Client: How does a nanobody grip a site where greasy side chains lie among acidic ones, beside a loop whose backbone offers hydrogen bonds? The target is a MoaD/ThiS family protein from a Candidatus Bathyarchaeota archaeon.

Target sequence: MEVRIRYLSREMAKLFGSDKKREIISLSDNAKYEDLLNLLNEKYKKAVETLYGGKYREMMSDVFMFICEGNFVEGMSDKKINPNSEVLVAYADIGG

Starting nanobody: EVQLVESGGGLVQAGGSLRLSCVASGITVDGNVFAWYRQPPGNERDWVATIANDGTKYADSVKGRFTVSRDNAKNTLYLQMNSLEPEDTATYYCWDVERDIWGQGTLVTVSS

Predicted complex (target, then binder):
């Protein structure tokens, strides 16, 4: 299945290894939101390692929130992904 | 066009309470995701809280003292601030998370 991701900025997208504010991610047809969150965390860890050489220590869940259809994605982690929806990645804490 | 207008800021003594309002136009507050941020003098904006359909998340520094609510009839978001501390002094902003639209801010000053 294809899942649509929107990042609020291109700078945020770079922290997930994307060069664009909108990205399409492929997952298995029976994927749940926890599978998407795990994949996003892998992308985040890889991107921040590349950008900061392992000195960056913030957990993805401490910095970002994930919104889908007006709900927190973490509260739906055991639900099957709705293929017609878009997942928004936004900052929960925009550190200076 | 979506617009957000904050109000209700002012001077309050430590230990006091204050309720901020964010009036939305061009969008309904029901069913959409909004956040409160604050900017202390000379500092960056800090996240305060985010309200979604399925709940509300709070920064650790305000948890248990601040409450976000909606009034759909008035198309308004509220930030109820209790047990205020001088460190809560800041300009408070509401934010349409999904559309990346900010209000103008309202100043809260907490005196000791």
């Amino acid at each position: 299945m294809e899942v649509r991701i929107r990042y609020l900025s291109r700078e945020m997208a770079k922290l997930f290894g994307s060069d664009k504010k909108r990205e399409i991610i492929s997952l298995s047809d029976n994927a749940k939101y926890e599978d998407l969150l795990n994949l996003l965390n892998e992308k985040y860890k890889k991107a921040v390692e590349t950008l900061y050489g392992g000195k960056y220590r913030e957990m993805m869940s401490d910095v970002f929130m994930f919104i889908c259809e007006g709900n927190f994605v973490e509260g739906m982690s055991d639900k099957k992904i709705n293929p017609n929806s878009e997942v928004l990645v936004a900052y929960a804490d925009i550190g200076g | 066009e979506v617009q957000l207008v904050e109000s209700g800021g002012g001077l309050v003594q430590a230990g006091g309470s204050l309720r901020l309002s964010c009036v939305a136009s061009g969008i309904t507050v029901d069913g959409n995701v909004f956040a409160w941020y604050r900017q202390p003098p000379g500092n960056e904006r800090d996240w305060v809280a985010t309200i979604a359909n399925d709940g509300t998340k709070y920064a650790d520094s305000v948890k248990g003292r601040f409450t976000v609510s909606r009034d759909n009839a008035k198309n308004t978001l509220y930030l109820q601030m209790n047990s205020l501390e001088p460190e809560d002094t800041a300009t408070y902003y509401c934010w349409d998370v999904e559309r990346d639209i900010w209000g103008q801010g309202t100043l809260v000053t907490v005196s000791s």

Consultant: It has to cover the nonpolar surface while satisfying nearby polar groups. At the start, its CDR2 lies against target Gly70, Asn71 and Phe72, its CDR3 meets target Arg6, Leu8, Met65 and Leu88, and its framework touches the target's tail. Every structure and outcome here is computed, not measured. Numbering runs sequentially along each chain, following no antibody scheme.

Client: Could Asn53Lys, in CDR2, give the binder a tighter hold?

Consultant: No, the predicted hold stays similar. Asn53 rests on target Gly70 and hydrogen-bonds to its backbone. Lysine keeps the backbone-to-backbone bond, trades the other for one to the backbone of target Glu69, and also touches Asn71. The exchange seems about even, and the parent sequence, meaning the best so far, stays unchanged.

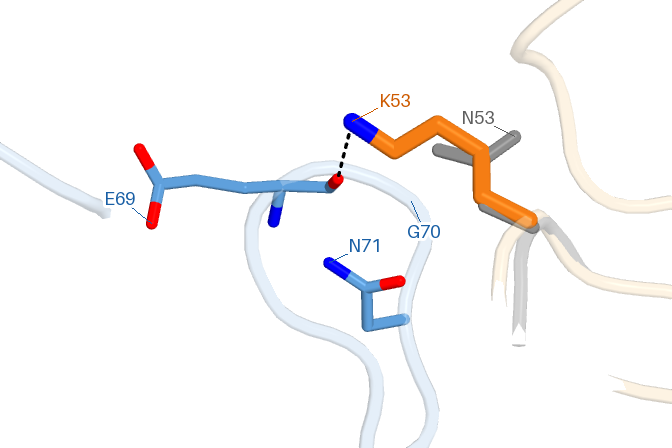
Asn53Lys, with the old side chain gray, the new one orange, and target Glu69, Gly70 and Asn71 blue. Each close-up shows one of several predicted models, with close polar atoms joined by dashes; the text goes by what most predictions agree on, which may be fewer bonds.

Client: Does Lys57Trp give the target a stronger partner than the parent sequence?

Consultant: No, a far weaker one is predicted. In CDR2, Lys57 lies against target Phe72 and forms a salt bridge with Glu74. With tryptophan, the binder cannot be placed reliably. Lost charge pairing and added bulk are both plausible causes.

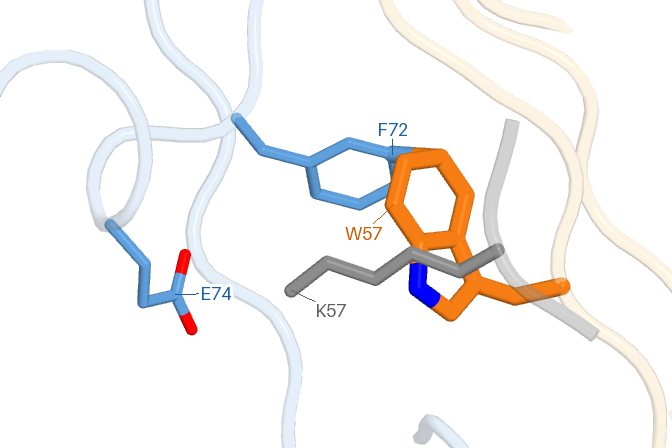
Lys57Trp beside target Phe72 and Glu74.

Client: If we introduce Ala52Gly, should we expect the binder to improve?

Consultant: No, expect a decline. This CDR2 alanine sets its methyl group against target Phe72, while glycine only grazes Gly70 and Phe72. Removing the methyl probably costs a useful nonpolar contact and may loosen the loop.

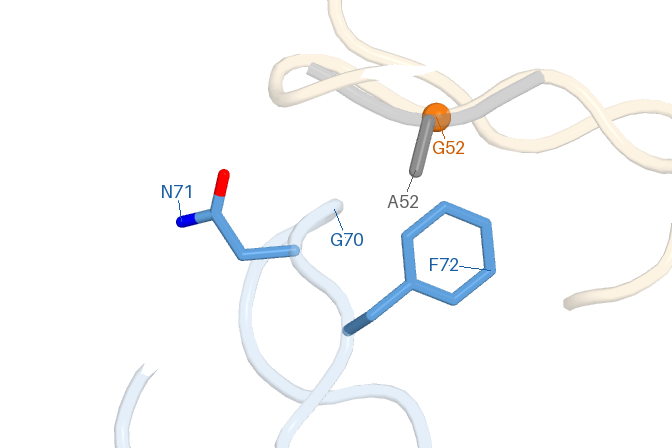
Ala52Gly with target Gly70, Asn71 and Phe72.

Client: Up, down or flat: how does Asp54Thr affect binding?

Consultant: Down, in the prediction. Asp54, in CDR2, fits against target Asn71 and Phe72 and hydrogen-bonds to the Phe72 backbone. Threonine keeps that bond and the Asn71 contact but loses the packing against Phe72, perhaps because its branched shape fits less well.

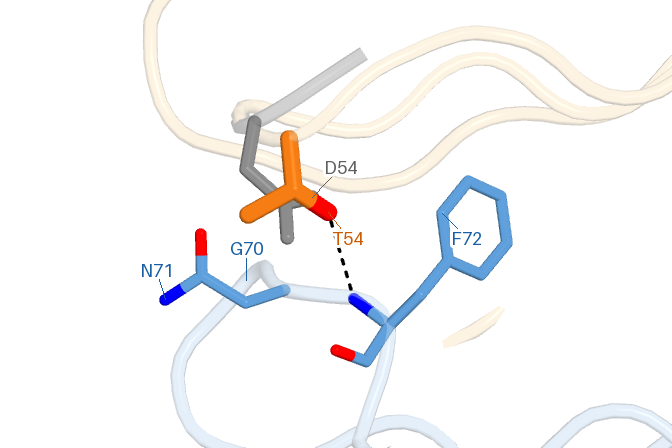
Asp54Thr next to target Gly70, Asn71 and Phe72.

Client: Characterise the effect of Asp100Leu, in CDR3.

Consultant: Unfavourable: modelled binding suffers. Aspartate hardly reaches target Leu8, whereas leucine settles against it, a seemingly good nonpolar match. Elsewhere, binder Tyr37 loses its hydrogen bond to the backbone of target Tyr91, but these contacts do not clearly explain the decline.

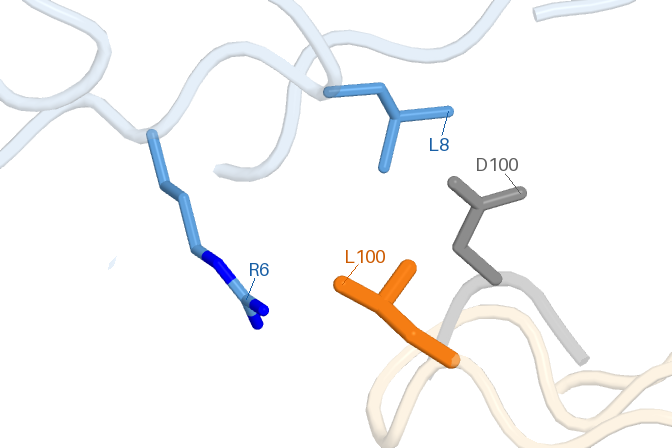
Asp100Leu with target Arg6 and Leu8.

Client: Is the effect of Ala52Leu on affinity positive, negative or null?

Consultant: Strongly negative, as computed. Alanine fits against target Phe72, but the leucine design has no dependable bound arrangement. Since glycine also does worse, I infer a space that suits a methyl group and little more.

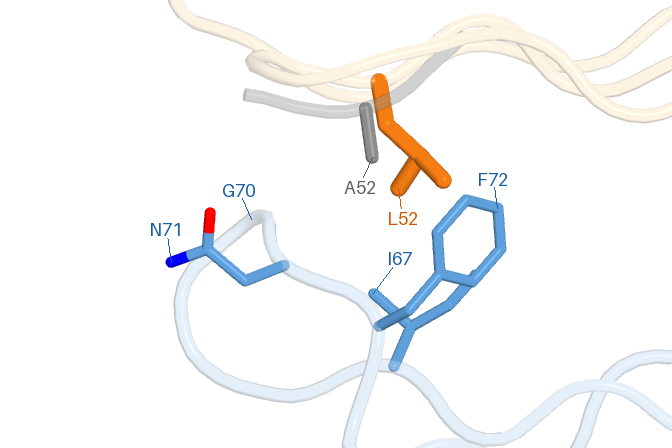
Ala52Leu among target Ile67, Gly70, Asn71 and Phe72.

Client: Could Asp54Asn tighten the hold?

Consultant: Yes, a tighter hold is predicted. Asparagine preserves the contacts with target Asn71 and Phe72, including the bond to the Phe72 backbone, and binder Ala52 now touches Asn71 too. A neutral amide of nearly the same shape may be easier to bury than a carboxylate, especially on an acidic surface. Binder Tyr37 loses its bond to target Tyr91 here as well, so that loss need not mean a decline. This design becomes the parent sequence.

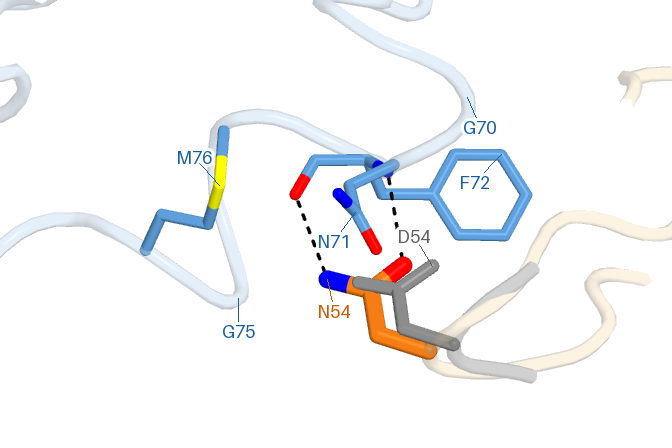
Asp54Asn with target Asn71, Phe72 and their neighbours.

Client: Does Asn54Arg make a stronger partner than this new parent?

Consultant: No, a weaker one is expected. Arginine only brushes target Asn71 and Phe72, and the bond to the Phe72 backbone disappears. Binder Asn53 gains a bond to the target Glu69 backbone, and binder Glu98 meets target Leu88, apparently without compensating. The long side chain probably cannot tuck in as asparagine does.

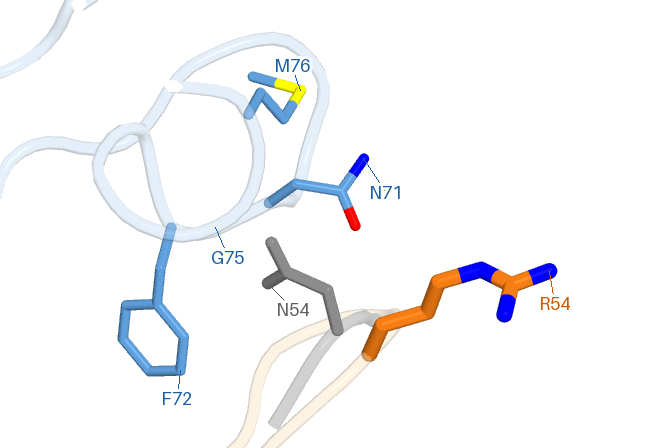
Asn54Arg beside target Asn71, Phe72, Gly75 and Met76.

Client: Should we expect an improvement from Asn54Tyr?

Consultant: No, expect a large decline. Tyrosine still touches target Asn71 but gives up both the packing and the hydrogen bond with Phe72. A rigid ring seems a poor substitute for a compact amide here.

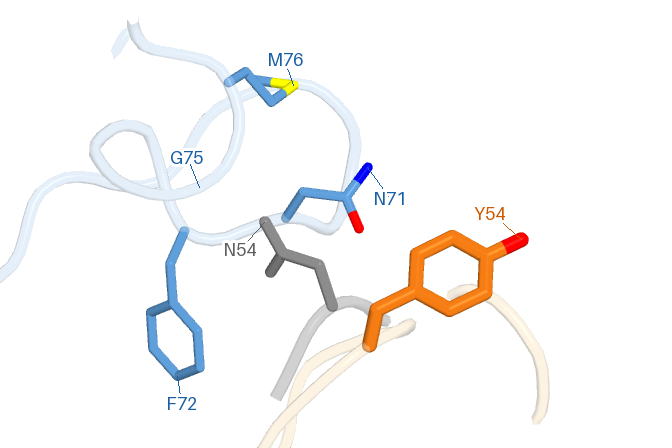
Asn54Tyr with target Asn71, Phe72, Gly75 and Met76.

Client: Up, down or flat for Ala52Met?

Consultant: Sharply down, by prediction. In the parent, Ala52 nestles against target Asn71 and Phe72; with methionine, no trustworthy complex emerges. Even a flexible nonpolar chain appears too large, consistent with the leucine result.

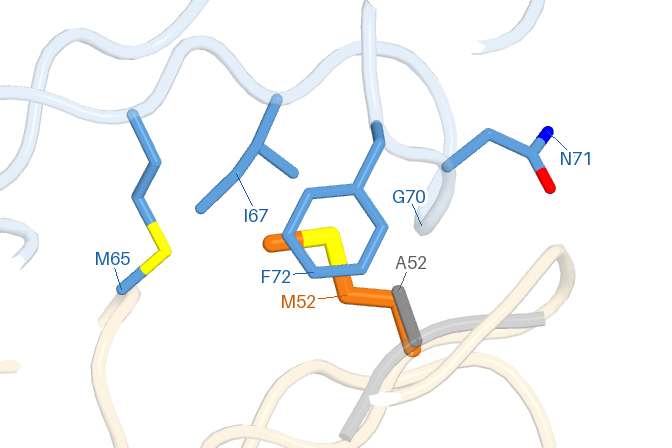
Ala52Met among target Met65, Ile67, Gly70, Asn71 and Phe72.

Client: How would you characterise Gly55Ser, in CDR2?

Consultant: Neutral: predicted binding is essentially unaltered. Both residues merely skim target Phe72. In the framework, Tyr37 gains a bond to the target Ala92 backbone and contact with Ile94, while binder Trp47 loses contact with target Asp93. With no net benefit, the swap is not kept.

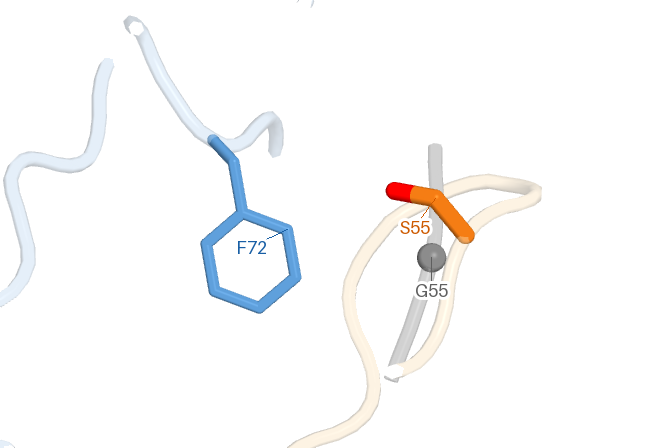
Gly55Ser near target Phe72.

Client: Is Thr56Leu positive, negative or null for affinity?

Consultant: Null, as modelled. This CDR2 position stays at the fringe of target Phe72 with either side chain, so leucine probably finds little to cover. Binder Tyr37 regains its bond to target Tyr91, but the parent sequence stands.

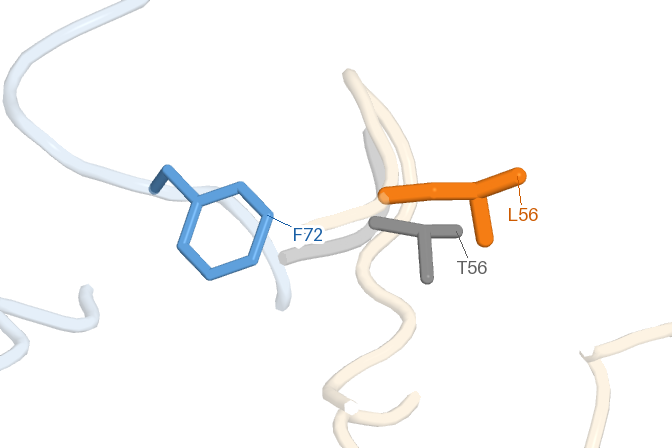
Thr56Leu near target Phe72.

Client: Could Asn54Leu give a firmer hold?

Consultant: No, the computed hold is looser. Leucine touches target Asn71 and bonds to it through its own backbone, but loses the packing and hydrogen bond with Phe72. Binder Tyr37 and Asn53 gain bonds to the target backbone, while binder Trp47 leaves target Asp93. Leucine is roughly asparagine's shape, which suggests that polarity matters here as well as fit.

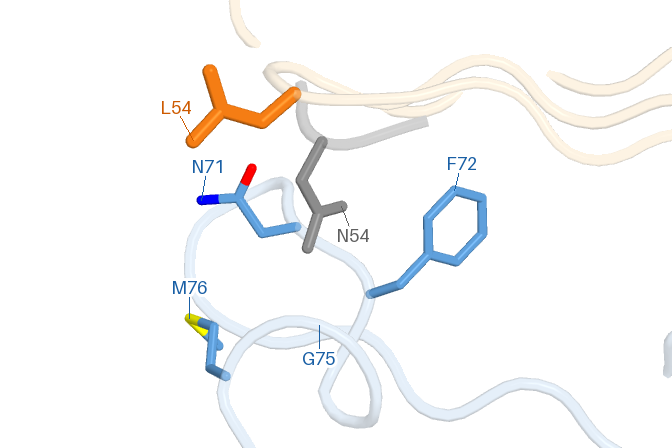
Asn54Leu beside target Asn71, Phe72, Gly75 and Met76.

Client: Does Asn53Lys give a stronger partner when the parent sequence carries Asn54?

Consultant: Yes, a stronger one is predicted, and the swap is carried forward. As before, lysine keeps the backbone pairing with target Gly70, bonds to the Glu69 backbone and touches Asn71. This time binder Val97 also gains contact with target Met65. The same swap makes little difference beside Asp54, so its value seems to depend on its neighbour, though the local contacts do not show why.

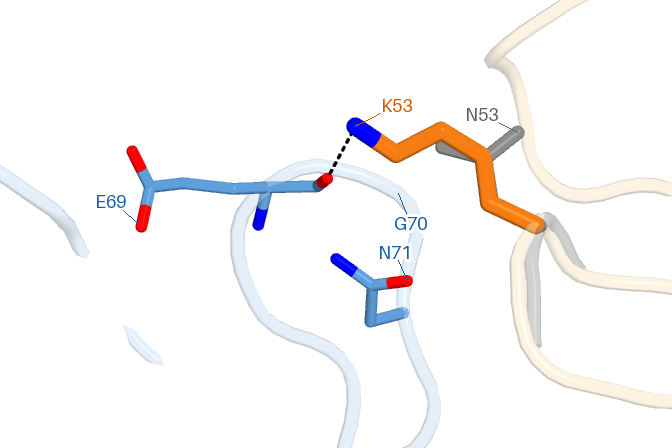
Asn53Lys with target Glu69, Gly70 and Asn71.

Client: If we introduce Lys57Arg, should the binder improve?

Consultant: No, expect no meaningful change. Arginine reproduces lysine's contact with target Phe72 and its salt bridge to Glu74. Set against tryptophan, this suggests that the position needs a long, positively charged side chain, and either serves. Lysine stays.

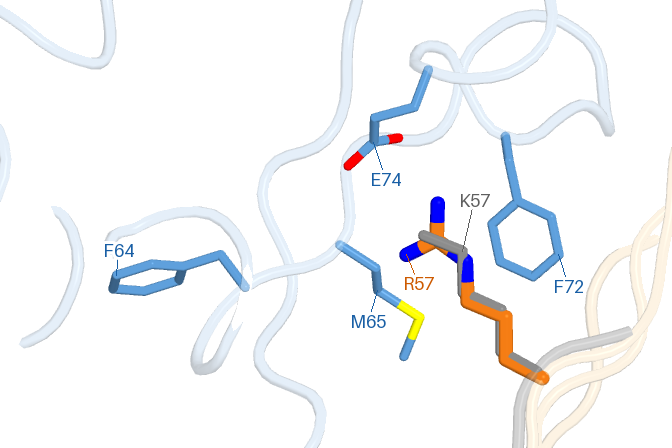
Lys57Arg with target Phe64, Met65, Phe72 and Glu74.

Client: Up, down or flat: what does Glu98Trp do in CDR3?

Consultant: Up, according to the prediction. Like glutamate, tryptophan bonds through its backbone to target Arg6 and lies against Ile67 and Leu88, but it also reaches Glu86. Binder Asp100 now meets target Leu8 too. The broad indole ring probably covers the nonpolar patch better, and removing a negative charge near target Glu86 may help. This becomes the parent sequence.

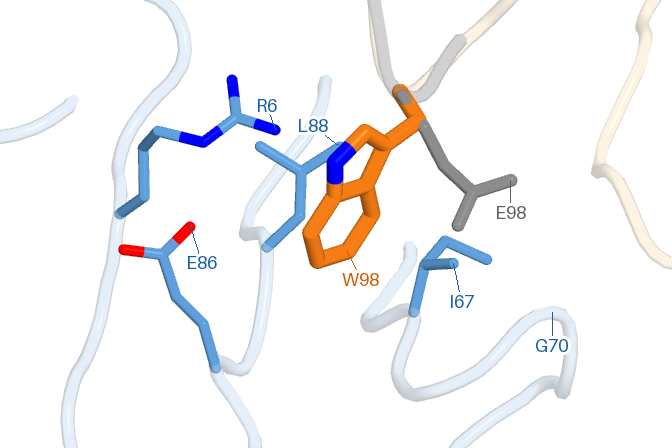
Glu98Trp among target Arg6, Ile67, Glu86 and Leu88.

Client: Characterise the effect of Trp98Tyr.

Consultant: Very unfavourable: predicted binding suffers greatly. Tyrosine retains the contacts with target Arg6, Ile67 and Leu88 and adds hydrogen bonds to the backbone of Ile67, Cys68 and Glu69, but no longer reaches Glu86. Binder Asn54 loses its backbone bond to target Asn71, and binder Val97 and Asp100 lose contact with target Met65 and Leu8, respectively. Satisfying the hydroxyl may shift the binder at the expense of the wider fit.

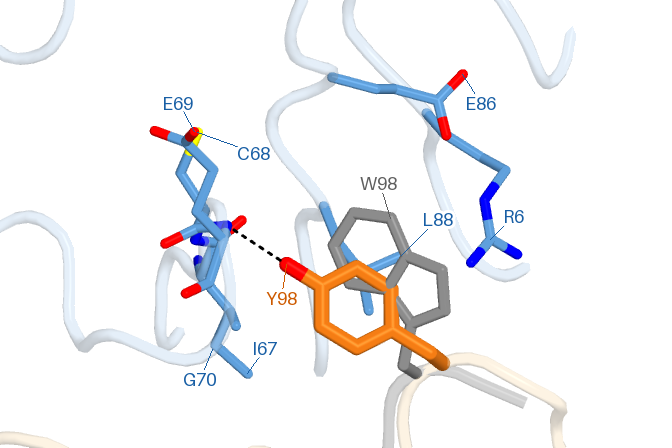
Trp98Tyr with target Arg6, Ile67, Cys68, Glu69, Glu86 and Leu88.

Client: Which design comes out best overall?

Consultant: The one combining Asn53Lys, Asp54Asn and Glu98Trp. It is predicted to bind far better than the starting nanobody, and its interface is modelled with confidence.

Final sequence: EVQLVESGGGLVQAGGSLRLSCVASGITVDGNVFAWYRQPPGNERDWVATIAKNGTKYADSVKGRFTVSRDNAKNTLYLQMNSLEPEDTATYYCWDVWRDIWGQGTLVTVSS

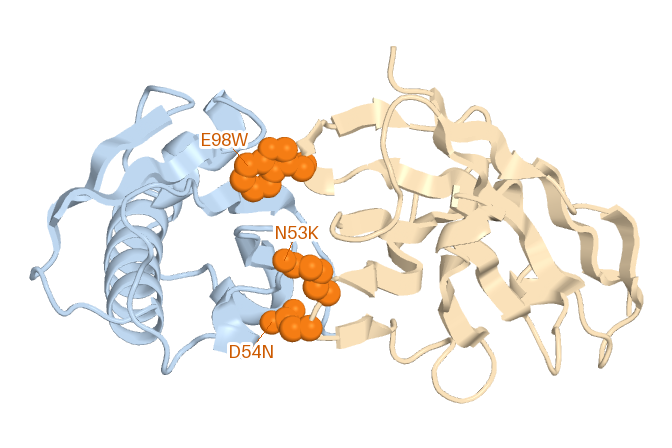
The final complex, with the target pale blue, the binder pale orange, and side chains that differ from the start as orange spheres.

Client: What does this target want from a binder?

Consultant: The predictions favour a CDR2 fitted closely to the target's Glu69 to Phe72 loop. That means alanine at binder position 52, a compact neutral amide at 54 to bond with the target Phe72 backbone, and lysine at 53 once that amide is present. At binder position 57, lysine or arginine can lie along target Phe72 and pair with Glu74.

In CDR3, they favour tryptophan at 98, spanning target Ile67, Glu86 and Leu88. Binder Val33, Tyr37, Trp47, Thr50, Trp95 and Val97 supply further contacts, though no swap tests them.

They argue against glycine or bulky residues at binder position 52, threonine, leucine, arginine or tyrosine at 54, tryptophan at 57, tyrosine at 98 and leucine at 100. The swaps at 55 and 56 offer little. An extra hydrogen bond or greasy contact is not enough by itself: the favoured swaps keep their position's existing target partners while refining charge or extending coverage.